# Antibody variants against S-adenosylmethionine tRNA ribosyltransferase

The target is S-adenosylmethionine tRNA ribosyltransferase from Bacteroidota.

Target sequence: MQHYEEIATTILSTATHRGAEKSTCPSEIARMLFPDNWRNHMQDVREVATDLHKKGSVVITQKGVPVDVEHMKGPVRIKISKIN

Starting antibody Fv, numbered sequentially along each chain: VH: EVQLLESGGGLVQPGGSLRLSCAASGFTIDIIKMSWVRQAPGKGLEWVSSIIVIVGTTYYADSVKGRFTISRDNSKNTLYLQMNSLRAEDTAVYYCARLLPPPSPALGGSPVWGQGTTVTVSS VL: QAVLTQPASLSASPGASASLTCTLRSGISVGSNFIYWYQQKPGSPPQYLLRYYSDSSKQQGSGVPSRFSGSKDASANAGILLISGLQSEDEADYYCMIRQYRETVFGGGTKLTVL

This is the structural model for those sequences.
């Protein structure tokens, strides 16, 4: 995936800054990196977030509840995983 | 204040080994990408290795694959580079670095380089 | 062919501007890459200057003067570091860097002399 590390770094930095009790979202991340055409990068951000989730670094939620990333639909939030 | 401090450099014969350490202070390395970059005398920068610390995924330049191993000890907030089968061409200053900027200044975590540790591989 | 090509040296007068190029190898588009720039003064480690992707997606390093700026020349497939209002302290080696998949690649560096 093009830009995986820029997207991953942005997700991790934003989620860490917000702490374990707050969240970010794919559109916010896309706007930070690609403000001119952020909608075109939403799927890339969702895919990187999914990979980070599978690797245990973030939790993807809907309405405050962890989502099944294989079947997620609609808006999601991204939170840093609770640490060690 | 964010700092990186390398140690473990020295004079070693070809075929020998060294372990470099990089102690981080002012930030925790457990969630970020860390890198080793080297610079031979009078030459440019050459990326050596990186680790995505939270997941443990490692990457190596072709010139060091199979000989060097990057690792970390999160309890000591320290990054390592194990260098085996050293060659004269590995002679360089070795820098530990956080290479990537944050997406905005408000998120903190500016790029930072250590002062370097010198490795000399000579008979 | 090197992944990134920089001229070995460049000279410019105090108060003038210097345009440092970082040309990407054929097959790697400058338009799809974040271009990172680092400065290194003699006897010191490198320091981060800035990152440029587009005018709306760029980042200036903390404490880096606004006279340092990035751009791209698509027709030359090159990233550009512009230093305006040159000062004697800008005399240094300058490196560009890109990320290609899982690799980090530096250019060979340009020695800027301010005469």
């Amino acid at each position: 995936m093009q830009h995986y590390e820029e997207i991953a770094t942005t997700i991790l930095s934003t989620a860490t800054h917000r702490g374990a009790e707050k969240s970010t979202c794919p559109s916010e991340i896309a706007r930070m990196l690609f403000p001119d055409n952020w909608r075109n990068h939403m799927q890339d951000v969702r895919e990187v977030a999914t990979d980070l989730h599978k690797k245990g670094s973030v939790v993807i939620t809907q309405k405050g509840v962890p989502v099944d990333v294989e079947h997620m639909k609609g808006p999601v939030r991204i939170k840093i995983s609770k640490i060690n | 204040e964010v700092q990186l401090l390398e140690s473990g450099g020295g004079l070693v014969q070809p075929g020998g080994s060294l372990r470099l350490s990089c102690a981080a202070s002012g930030f925790t390395i457990d969630i970020i990408k860390m890198s080793w970059v080297r610079q031979a005398p009078g030459k440019g920068l050459e990326w050596v290795s990186s680790i995505i610390v939270i997941v443990g995924t490692t990457y190596y330049a072709d010139s060091v694959k199979g000989r060097f191993t990057i690792s970390r000890d999160n309890s000591k907030n320290t990054l390592y580079l194990q260098m085996n089968s050293l060659r004269a061409e590995d002679t360089a200053v070795y820098y530990c670095a956080r290479l990537l900027p944050p997406p905005s200044p408000a998120l903190g975590g500016s790029p930072v380089w250590g002062q370097g540790t010198t490795v000399t591989v000579s008979s | 062919q090197a992944v990134l090509t920089q001229p070995a040296s460049l000279s410019a007068s105090p108060g003038a501007s210097a345009s440092l190029t970082c040309t990407l190898r054929s097959g790697i588009s400058v338009g799809s890459n974040f271009i990172y720039w680092y400065q290194q003064k003699p006897g010191s480690p490198p320091q981060y200057l800035l990152r440029y992707y587009s005018d709306s997606s760029k980042q200036q390093g903390s404490g880096v003067p606004s006279r340092f700026s990035g751009s791209k020349d698509a027709s030359a497939n090159a990233g550009i570091l512009l230093i305006s209002g040159l000062q004697s302290e800008d005399e240094a080696d300058y490196y560009c860097m890109i990320r290609q998949y899982r690799e980090t690649v530096f250019g060979g560096g340009t020695k800027l002399t301010v005469l």

All structures and binding effects here are computed, and only experiments could confirm them.

## Design 1

Is light-chain F34→Y with S57→V an upgrade on the starting antibody, our first reference? Light-chain F34 rests against target H3, E6, L33 and F34, while light-chain S57 hydrogen-bonds to the backbone of target L33.

Result: No, a large predicted downgrade. The antibody finds no reliable placement. Either mutation might crowd this patch, but we cannot separate them.

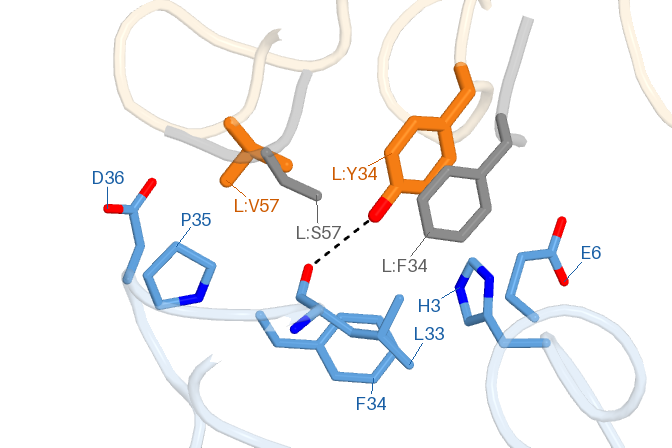
Light-chain F34→Y and S57→V, old side chains gray and new ones orange, with target H3, E6, L33, F34, P35 and D36 in blue. In every panel, a dashed line is a polar contact in that particular model; the discussion ignores those that don't recur across predictions.

## Design 2

Does heavy-chain D30→Q with light-chain S57→V favour binding or disfavour it? The aspartate grazes target N84, and the serine bonds to the backbone of target L33.

Result: Strongly disfavours it, by prediction. No dependable complex emerges. Suspicion falls on the recurring valine, whose branched side chain may not fit beside the target backbone.

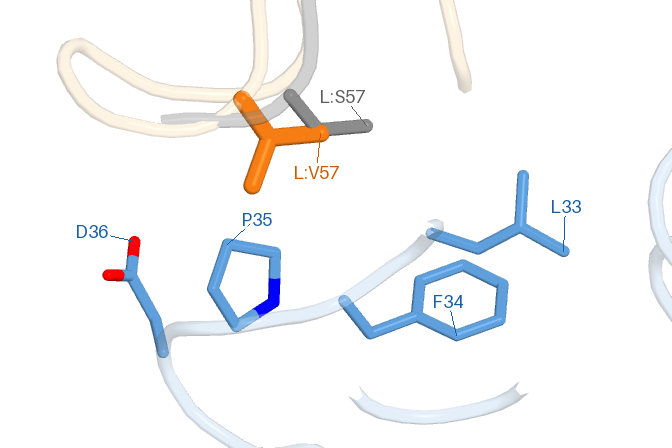
Light-chain S57→V with target L33, F34, P35 and D36.

## Design 3

Can you tell me whether light-chain F34→D with R99→L makes binding worse or better? The phenylalanine contacts target H3, E6, L33 and F34; the arginine forms a salt bridge with target E5.

Result: Far worse, the prediction says. The binding geometry becomes uncertain. Putting an acid beside target E6 is a plausible cause, though the leucine may contribute.

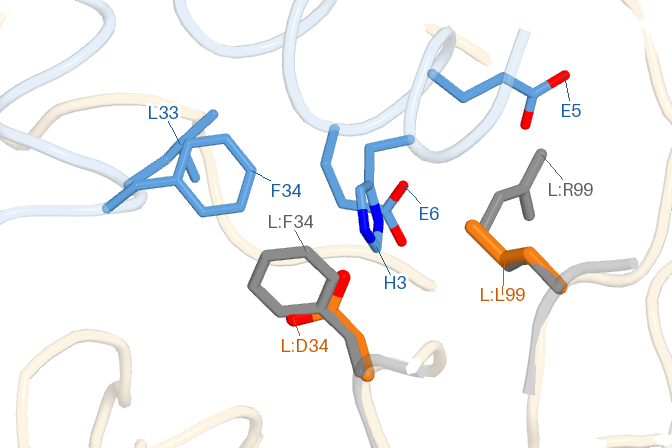
Light-chain F34→D and R99→L, overlaid on the reference pose, with target H3, E5, E6, L33 and F34.

## Design 4

Does heavy-chain K33→L improve binding to the target? This CDR-H1 lysine lies against target E5 and forms a salt bridge with it.

Result: Yes, predicted binding improves greatly, and this becomes the reference. Leucine only brushes target E5 and T9, but heavy-chain I52 now meets target Y4, and heavy-chain T57 hydrogen-bonds to target K55. Perhaps burying the lysine costs more than its salt bridge repays, and removing it lets CDR-H2 settle closer.

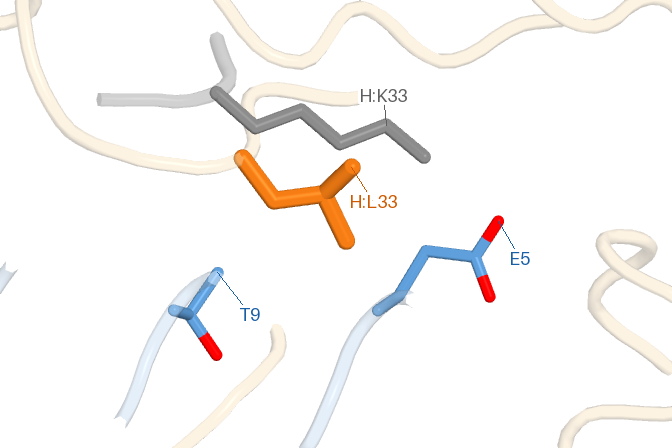
Heavy-chain K33→L with target E5 and T9.

## Design 5

Is light-chain Y36→N with S57→V something we would regret ordering? The tyrosine hydrogen-bonds to target E6. The serine bonds to the backbone of target L33 and, in this reference, also touches target P35.

Result: Probably; predicted binding gets much worse. No trustworthy pose remains, as in both earlier designs with this valine. The short asparagine may also fail to reach target E6.

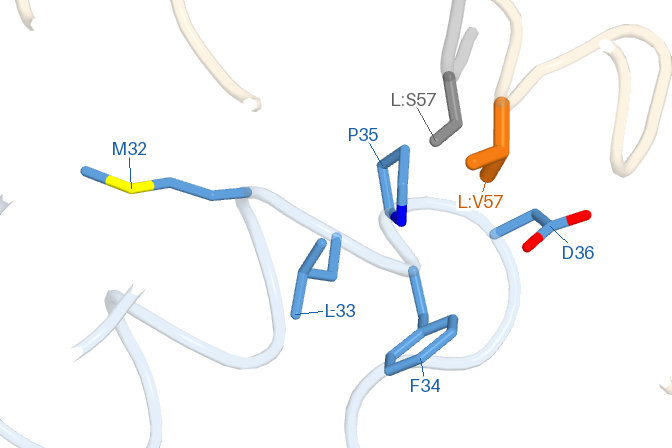
Light-chain S57→V with target M32, L33, F34, P35 and D36.

## Design 6

Is light-chain F34→L with R102→W an upgrade? The phenylalanine spans target H3, E6, L33 and F34, whereas the CDR-L3 arginine just skims target E5.

Result: No, a steep computed downgrade. Leucine keeps target H3 and E6 but loses target L33 and F34. Tryptophan meets target Y4, and light-chain R99 gains target E6. The lost hydrophobic packing may outweigh these gains, although neither mutation is tested alone.

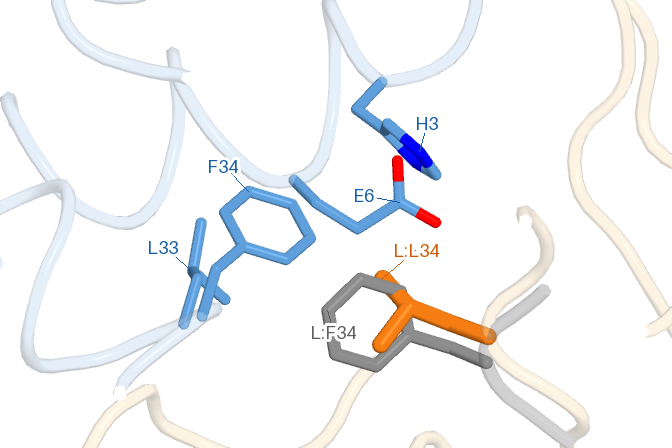
Light-chain F34→L with target H3, E6, L33 and F34.

## Design 7

Does light-chain R99→P with R102→I favour binding or disfavour it? The first arginine packs against target E5 and pairs with its charge; the second hardly reaches it.

Result: Neither, the prediction suggests, so the reference stays. Proline grazes target E6, and isoleucine makes no lasting contact. Heavy-chain Y59 loses its hydrogen bond and packing with target E5, and light-chain S32 its backbone bond to target Q2. New packing may compensate: heavy-chain L100 on target E5, and light-chain Y101 on target Y4.

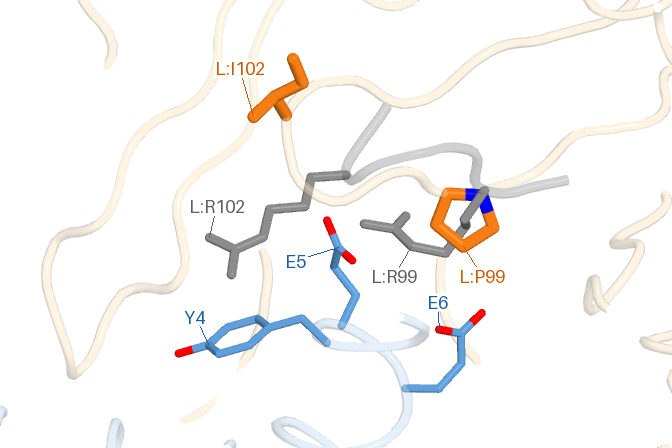
Light-chain R99→P and R102→I with target Y4, E5 and E6.

## Design 8

Can you tell me whether heavy-chain L107→N makes binding worse or better? This CDR-H3 leucine lies along a target helix, across S13, T14 and H17.

Result: Worse, as modelled. Asparagine retains only target S13. A polar amide probably covers this surface less well than leucine's branched hydrocarbon.

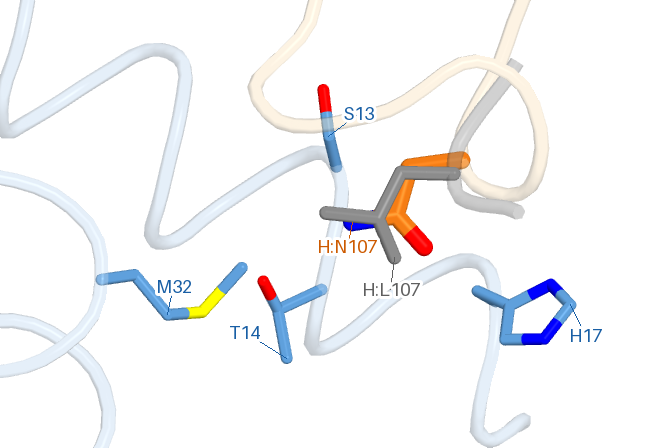
Heavy-chain L107→N with target S13, T14, H17 and M32.

## Design 9

Does heavy-chain P103→W improve binding to the target? The proline, also in CDR-H3, sits against target T10.

Result: No, it makes predicted binding worse. Tryptophan trades target T10 for target E6 and L33. Proline's compact ring may fit better, or may hold the loop in shape.

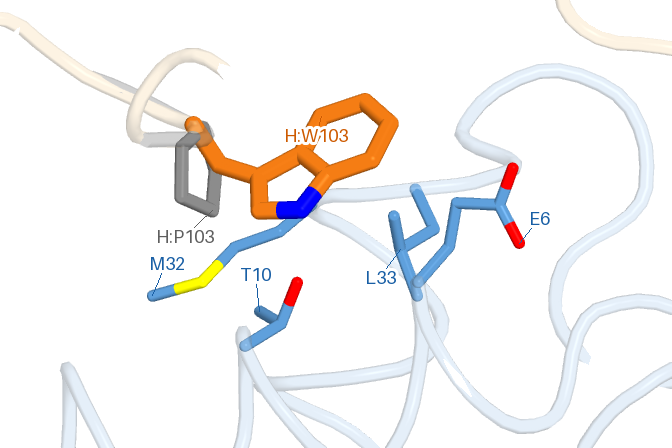
Heavy-chain P103→W with target E6, T10, M32 and L33.

## Design 10

Is heavy-chain T57→H with light-chain N33→Q something we would regret ordering? The threonine hydrogen-bonds to target K55, the asparagine to target Q2.

Result: Not really; expected binding is about unchanged, and the reference stays. Histidine packs against target Y4 and K55 and hydrogen-bonds to target D51 and K55. However, glutamine merely brushes target Q2 and H3, and heavy-chain I52 loses target Y4. Gains and losses may cancel.

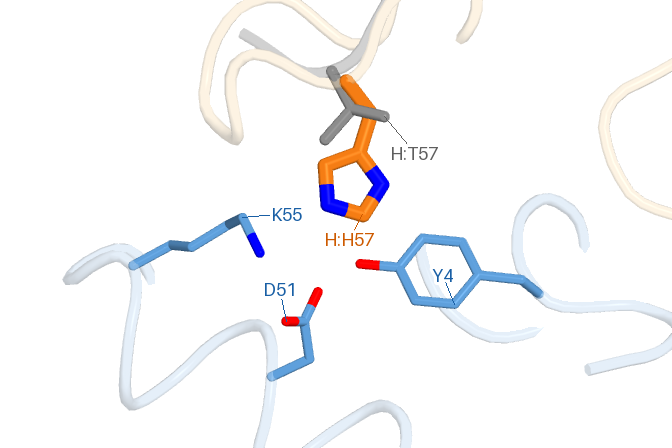
Heavy-chain T57→H with target Y4, D51 and K55.

## Design 11

Is heavy-chain P103→L with light-chain N33→H an upgrade? The proline touches target T10, and the asparagine bonds to target Q2.

Result: No, a predicted downgrade. Leucine reaches target T10, M32 and L33, while histidine only skims target H3. Heavy-chain Y59 and L107 lose their packing on target E5 and H17 respectively. Replacing proline may disturb CDR-H3, though the histidine could share the blame.

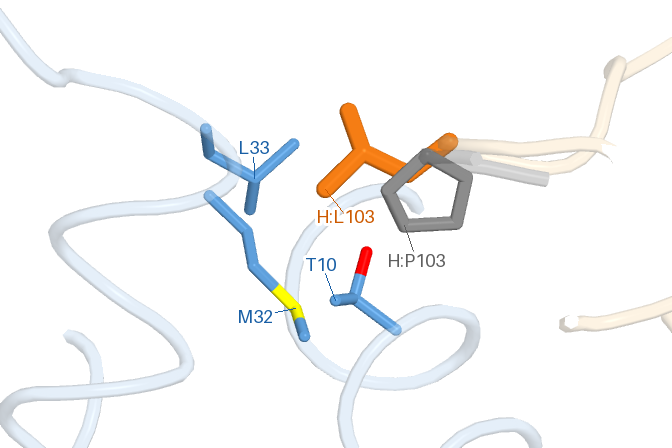
Heavy-chain P103→L with target T10, M32 and L33.

## Design 12

Does light-chain Y36→K with R102→N favour binding or disfavour it? The tyrosine hydrogen-bonds to target E6, and the arginine lightly touches target E5.

Result: Disfavours it, by prediction. Lysine forms a salt bridge with target E6, asparagine has no stable partner, and heavy-chain Y59 stops packing against target E5. The new charge pair may not repay the cost of shedding water, but the two mutations are not separated.

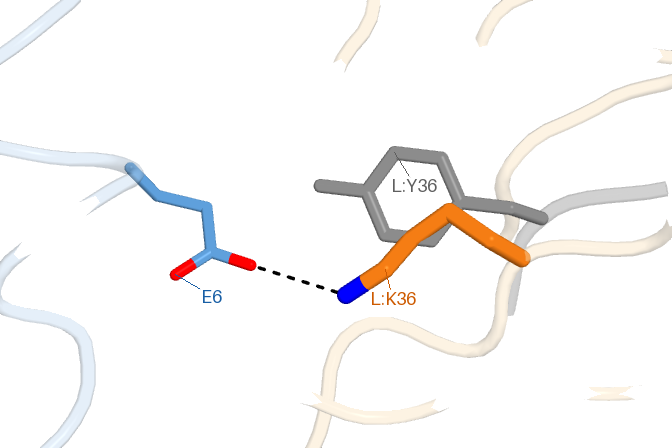
Light-chain Y36→K with target E6.

## Design 13

Can you tell me whether heavy-chain I31→F with light-chain F34→D makes binding worse or better? Heavy-chain I31 rests on target T16, and light-chain F34 on target H3, E6, L33 and F34.

Result: Much worse, as computed. The complex has no convincing arrangement. The aspartate is again suspect, so we learn little about heavy-chain position 31.

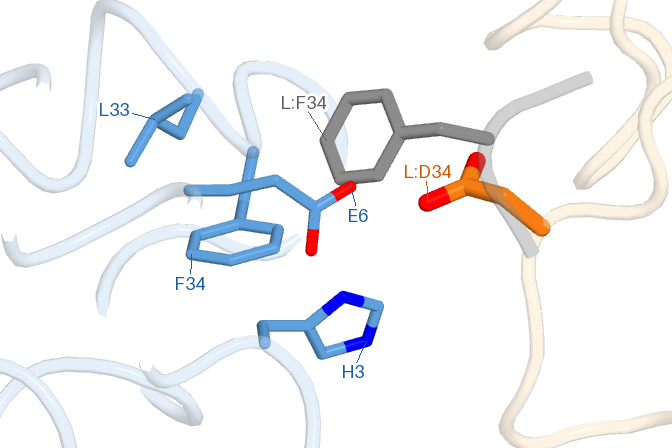
Light-chain F34→D with target H3, E6, L33 and F34.

## Design 14

Does light-chain F34→D alone improve binding? This CDR-L1 ring bridges two target segments, H3 and E6 in one, L33 and F34 in the other.

Result: No, it makes predicted binding far worse. This mutation alone is enough to leave the pose unresolved. Aspartate probably both removes the ring's packing and repels target E6.

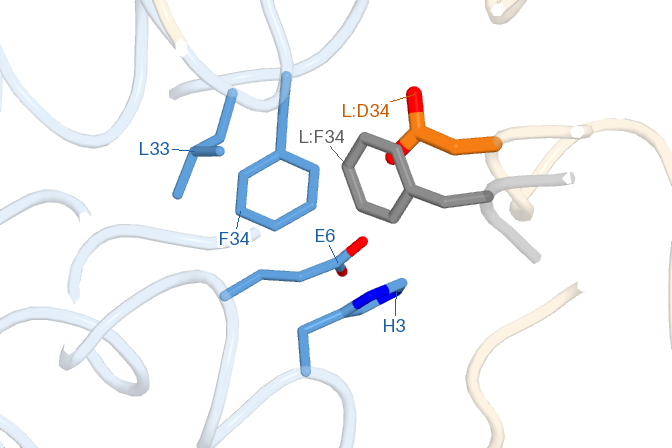
Light-chain F34→D beside target H3, E6, L33 and F34.

## Design 15

Is light-chain S57→D something we would regret ordering? This CDR-L2 serine bonds to the backbone of target L33 and nestles against target P35.

Result: Probably; modelled binding gets much worse. Again there is no reliable placement. Aspartate is larger and charged, which likely suits a tight spot against the backbone poorly.

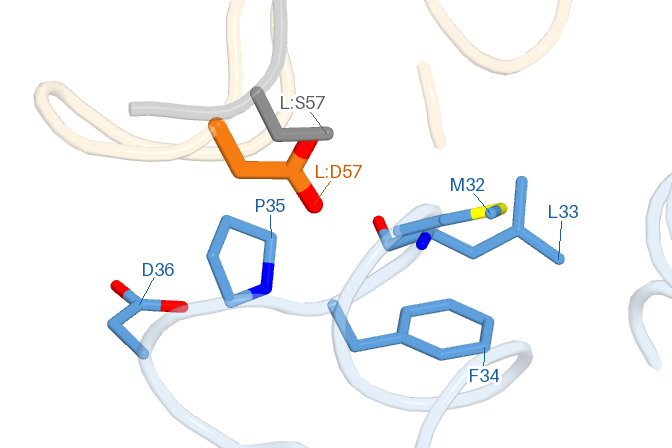
Light-chain S57→D with target M32, L33, F34, P35 and D36.

## Design 16

Is light-chain N33→S with R99→V an upgrade? The asparagine hydrogen-bonds to target Q2; the arginine provides packing and a salt bridge at target E5.

Result: Yes, a predicted upgrade, and both mutations enter the reference. Serine makes no persistent contact, while valine still packs against target E5. Compact packing may serve better there than a flexible, charged side chain, but the credit belongs to the pair.

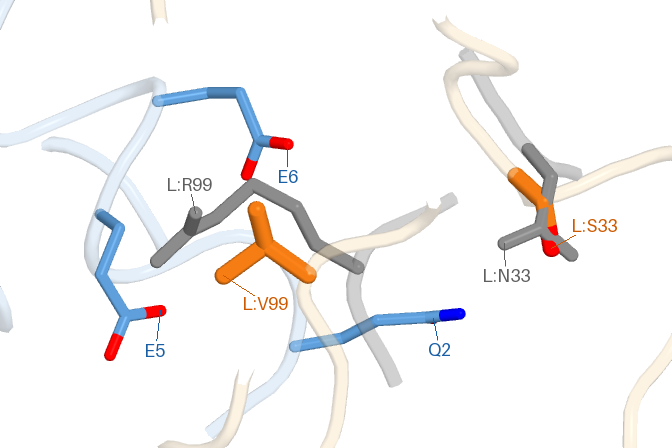
Light-chain R99→V and N33→S with target Q2, E5 and E6.

## Design 17

Does light-chain S57→G favour binding or disfavour it? The serine still bonds to the backbone of target L33 and contacts target P35.

Result: Neither, it seems from the prediction, so serine stays. Glycine only grazes target P35, which light-chain S56 now packs against, and heavy-chain T57 loses its bond to target K55. Set beside valine and aspartate, glycine suggests that smallness matters more here than the hydrogen bond.

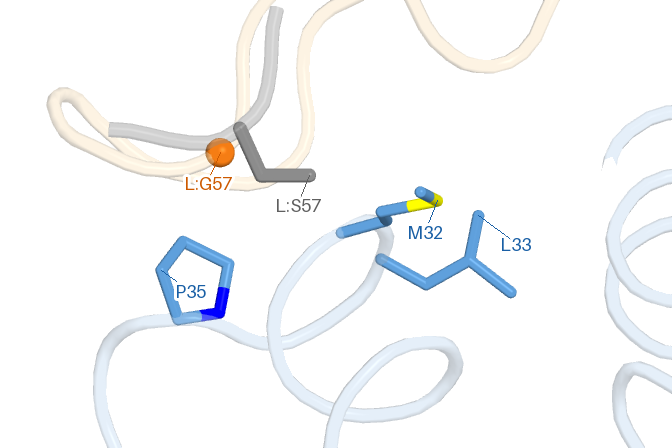
Light-chain S57→G with target M32, L33 and P35.

## Design 18

Can you tell me whether heavy-chain I32→V with light-chain Y101→R makes binding worse or better? Neither the CDR-H1 isoleucine nor the CDR-L3 tyrosine touches the target consistently.

Result: Better, as predicted, and both mutations are kept. Valine brushes target T9, arginine makes no lasting contact, and heavy-chain I31 gains packing on target L12. CDR-H1 may settle differently, but the contacts do not fully explain the gain or say which mutation earns it.

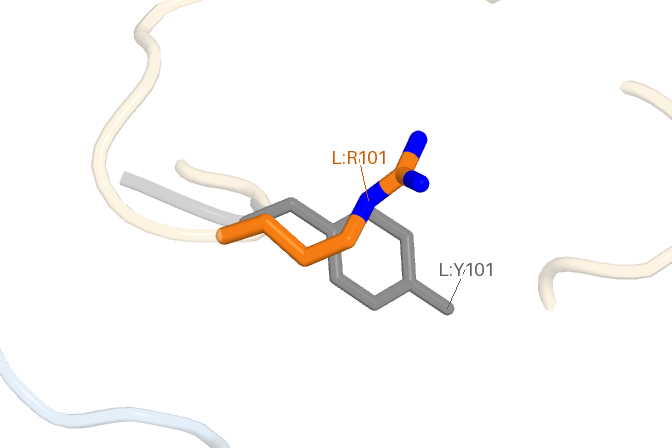
Light-chain Y101→R, with no target residue near enough to draw.

## What does this target want from a binder?

Design 18 is the best overall, predicted to bind far better than the start. It carries heavy-chain I32→V and K33→L, with light-chain N33→S, R99→V and Y101→R.

Its sequence: VH: EVQLLESGGGLVQPGGSLRLSCAASGFTIDIVLMSWVRQAPGKGLEWVSSIIVIVGTTYYADSVKGRFTISRDNSKNTLYLQMNSLRAEDTAVYYCARLLPPPSPALGGSPVWGQGTTVTVSS VL: QAVLTQPASLSASPGASASLTCTLRSGISVGSSFIYWYQQKPGSPPQYLLRYYSDSSKQQGSGVPSRFSGSKDASANAGILLISGLQSEDEADYYCMIVQRRETVFGGGTKLTVL

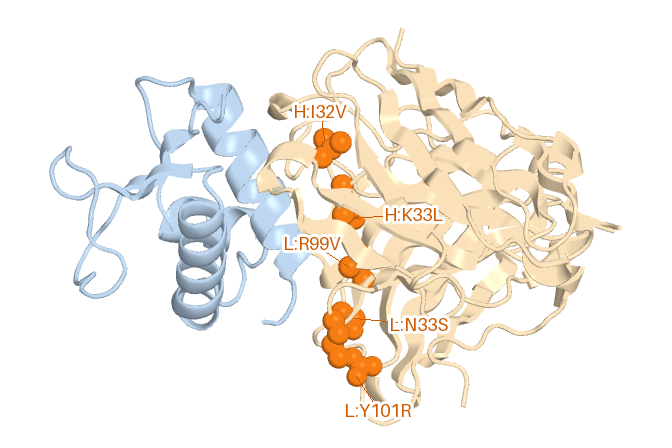
The whole final complex, target pale blue and binder pale orange, with side chains that differ from the start as orange spheres.

On the light chain, the predictions favour phenylalanine at 34, spanning target H3, E6, L33 and F34, and a tiny residue at 57, serine or glycine, beside target P35. They also support keeping light-chain Y36, which hydrogen-bonds to target E6, though it is changed only in pairs. Around these, light-chain Y53 covers target F34, light-chain S54 and S56 bond to target D36, and light-chain S32 bonds to target Q2 and H3.

On the heavy chain, they favour compact or aliphatic side chains along the target helix: P103 on target T10, L107 on target S13, T14 and H17, and I31 on target L12, S13 and T16. Heavy-chain I54 and V55 extend the packing to target L52, K55, S57 and I83, and heavy-chain T57 bonds to target K55.

Near target E5, the predictions prefer leucine to a salt-bridging lysine at heavy-chain 33 and, less certainly, valine to arginine at light-chain 99. They argue against aspartate at light-chain 34 or 57, asparagine at heavy-chain 107, bulk at heavy-chain 103, and probably valine at light-chain 57.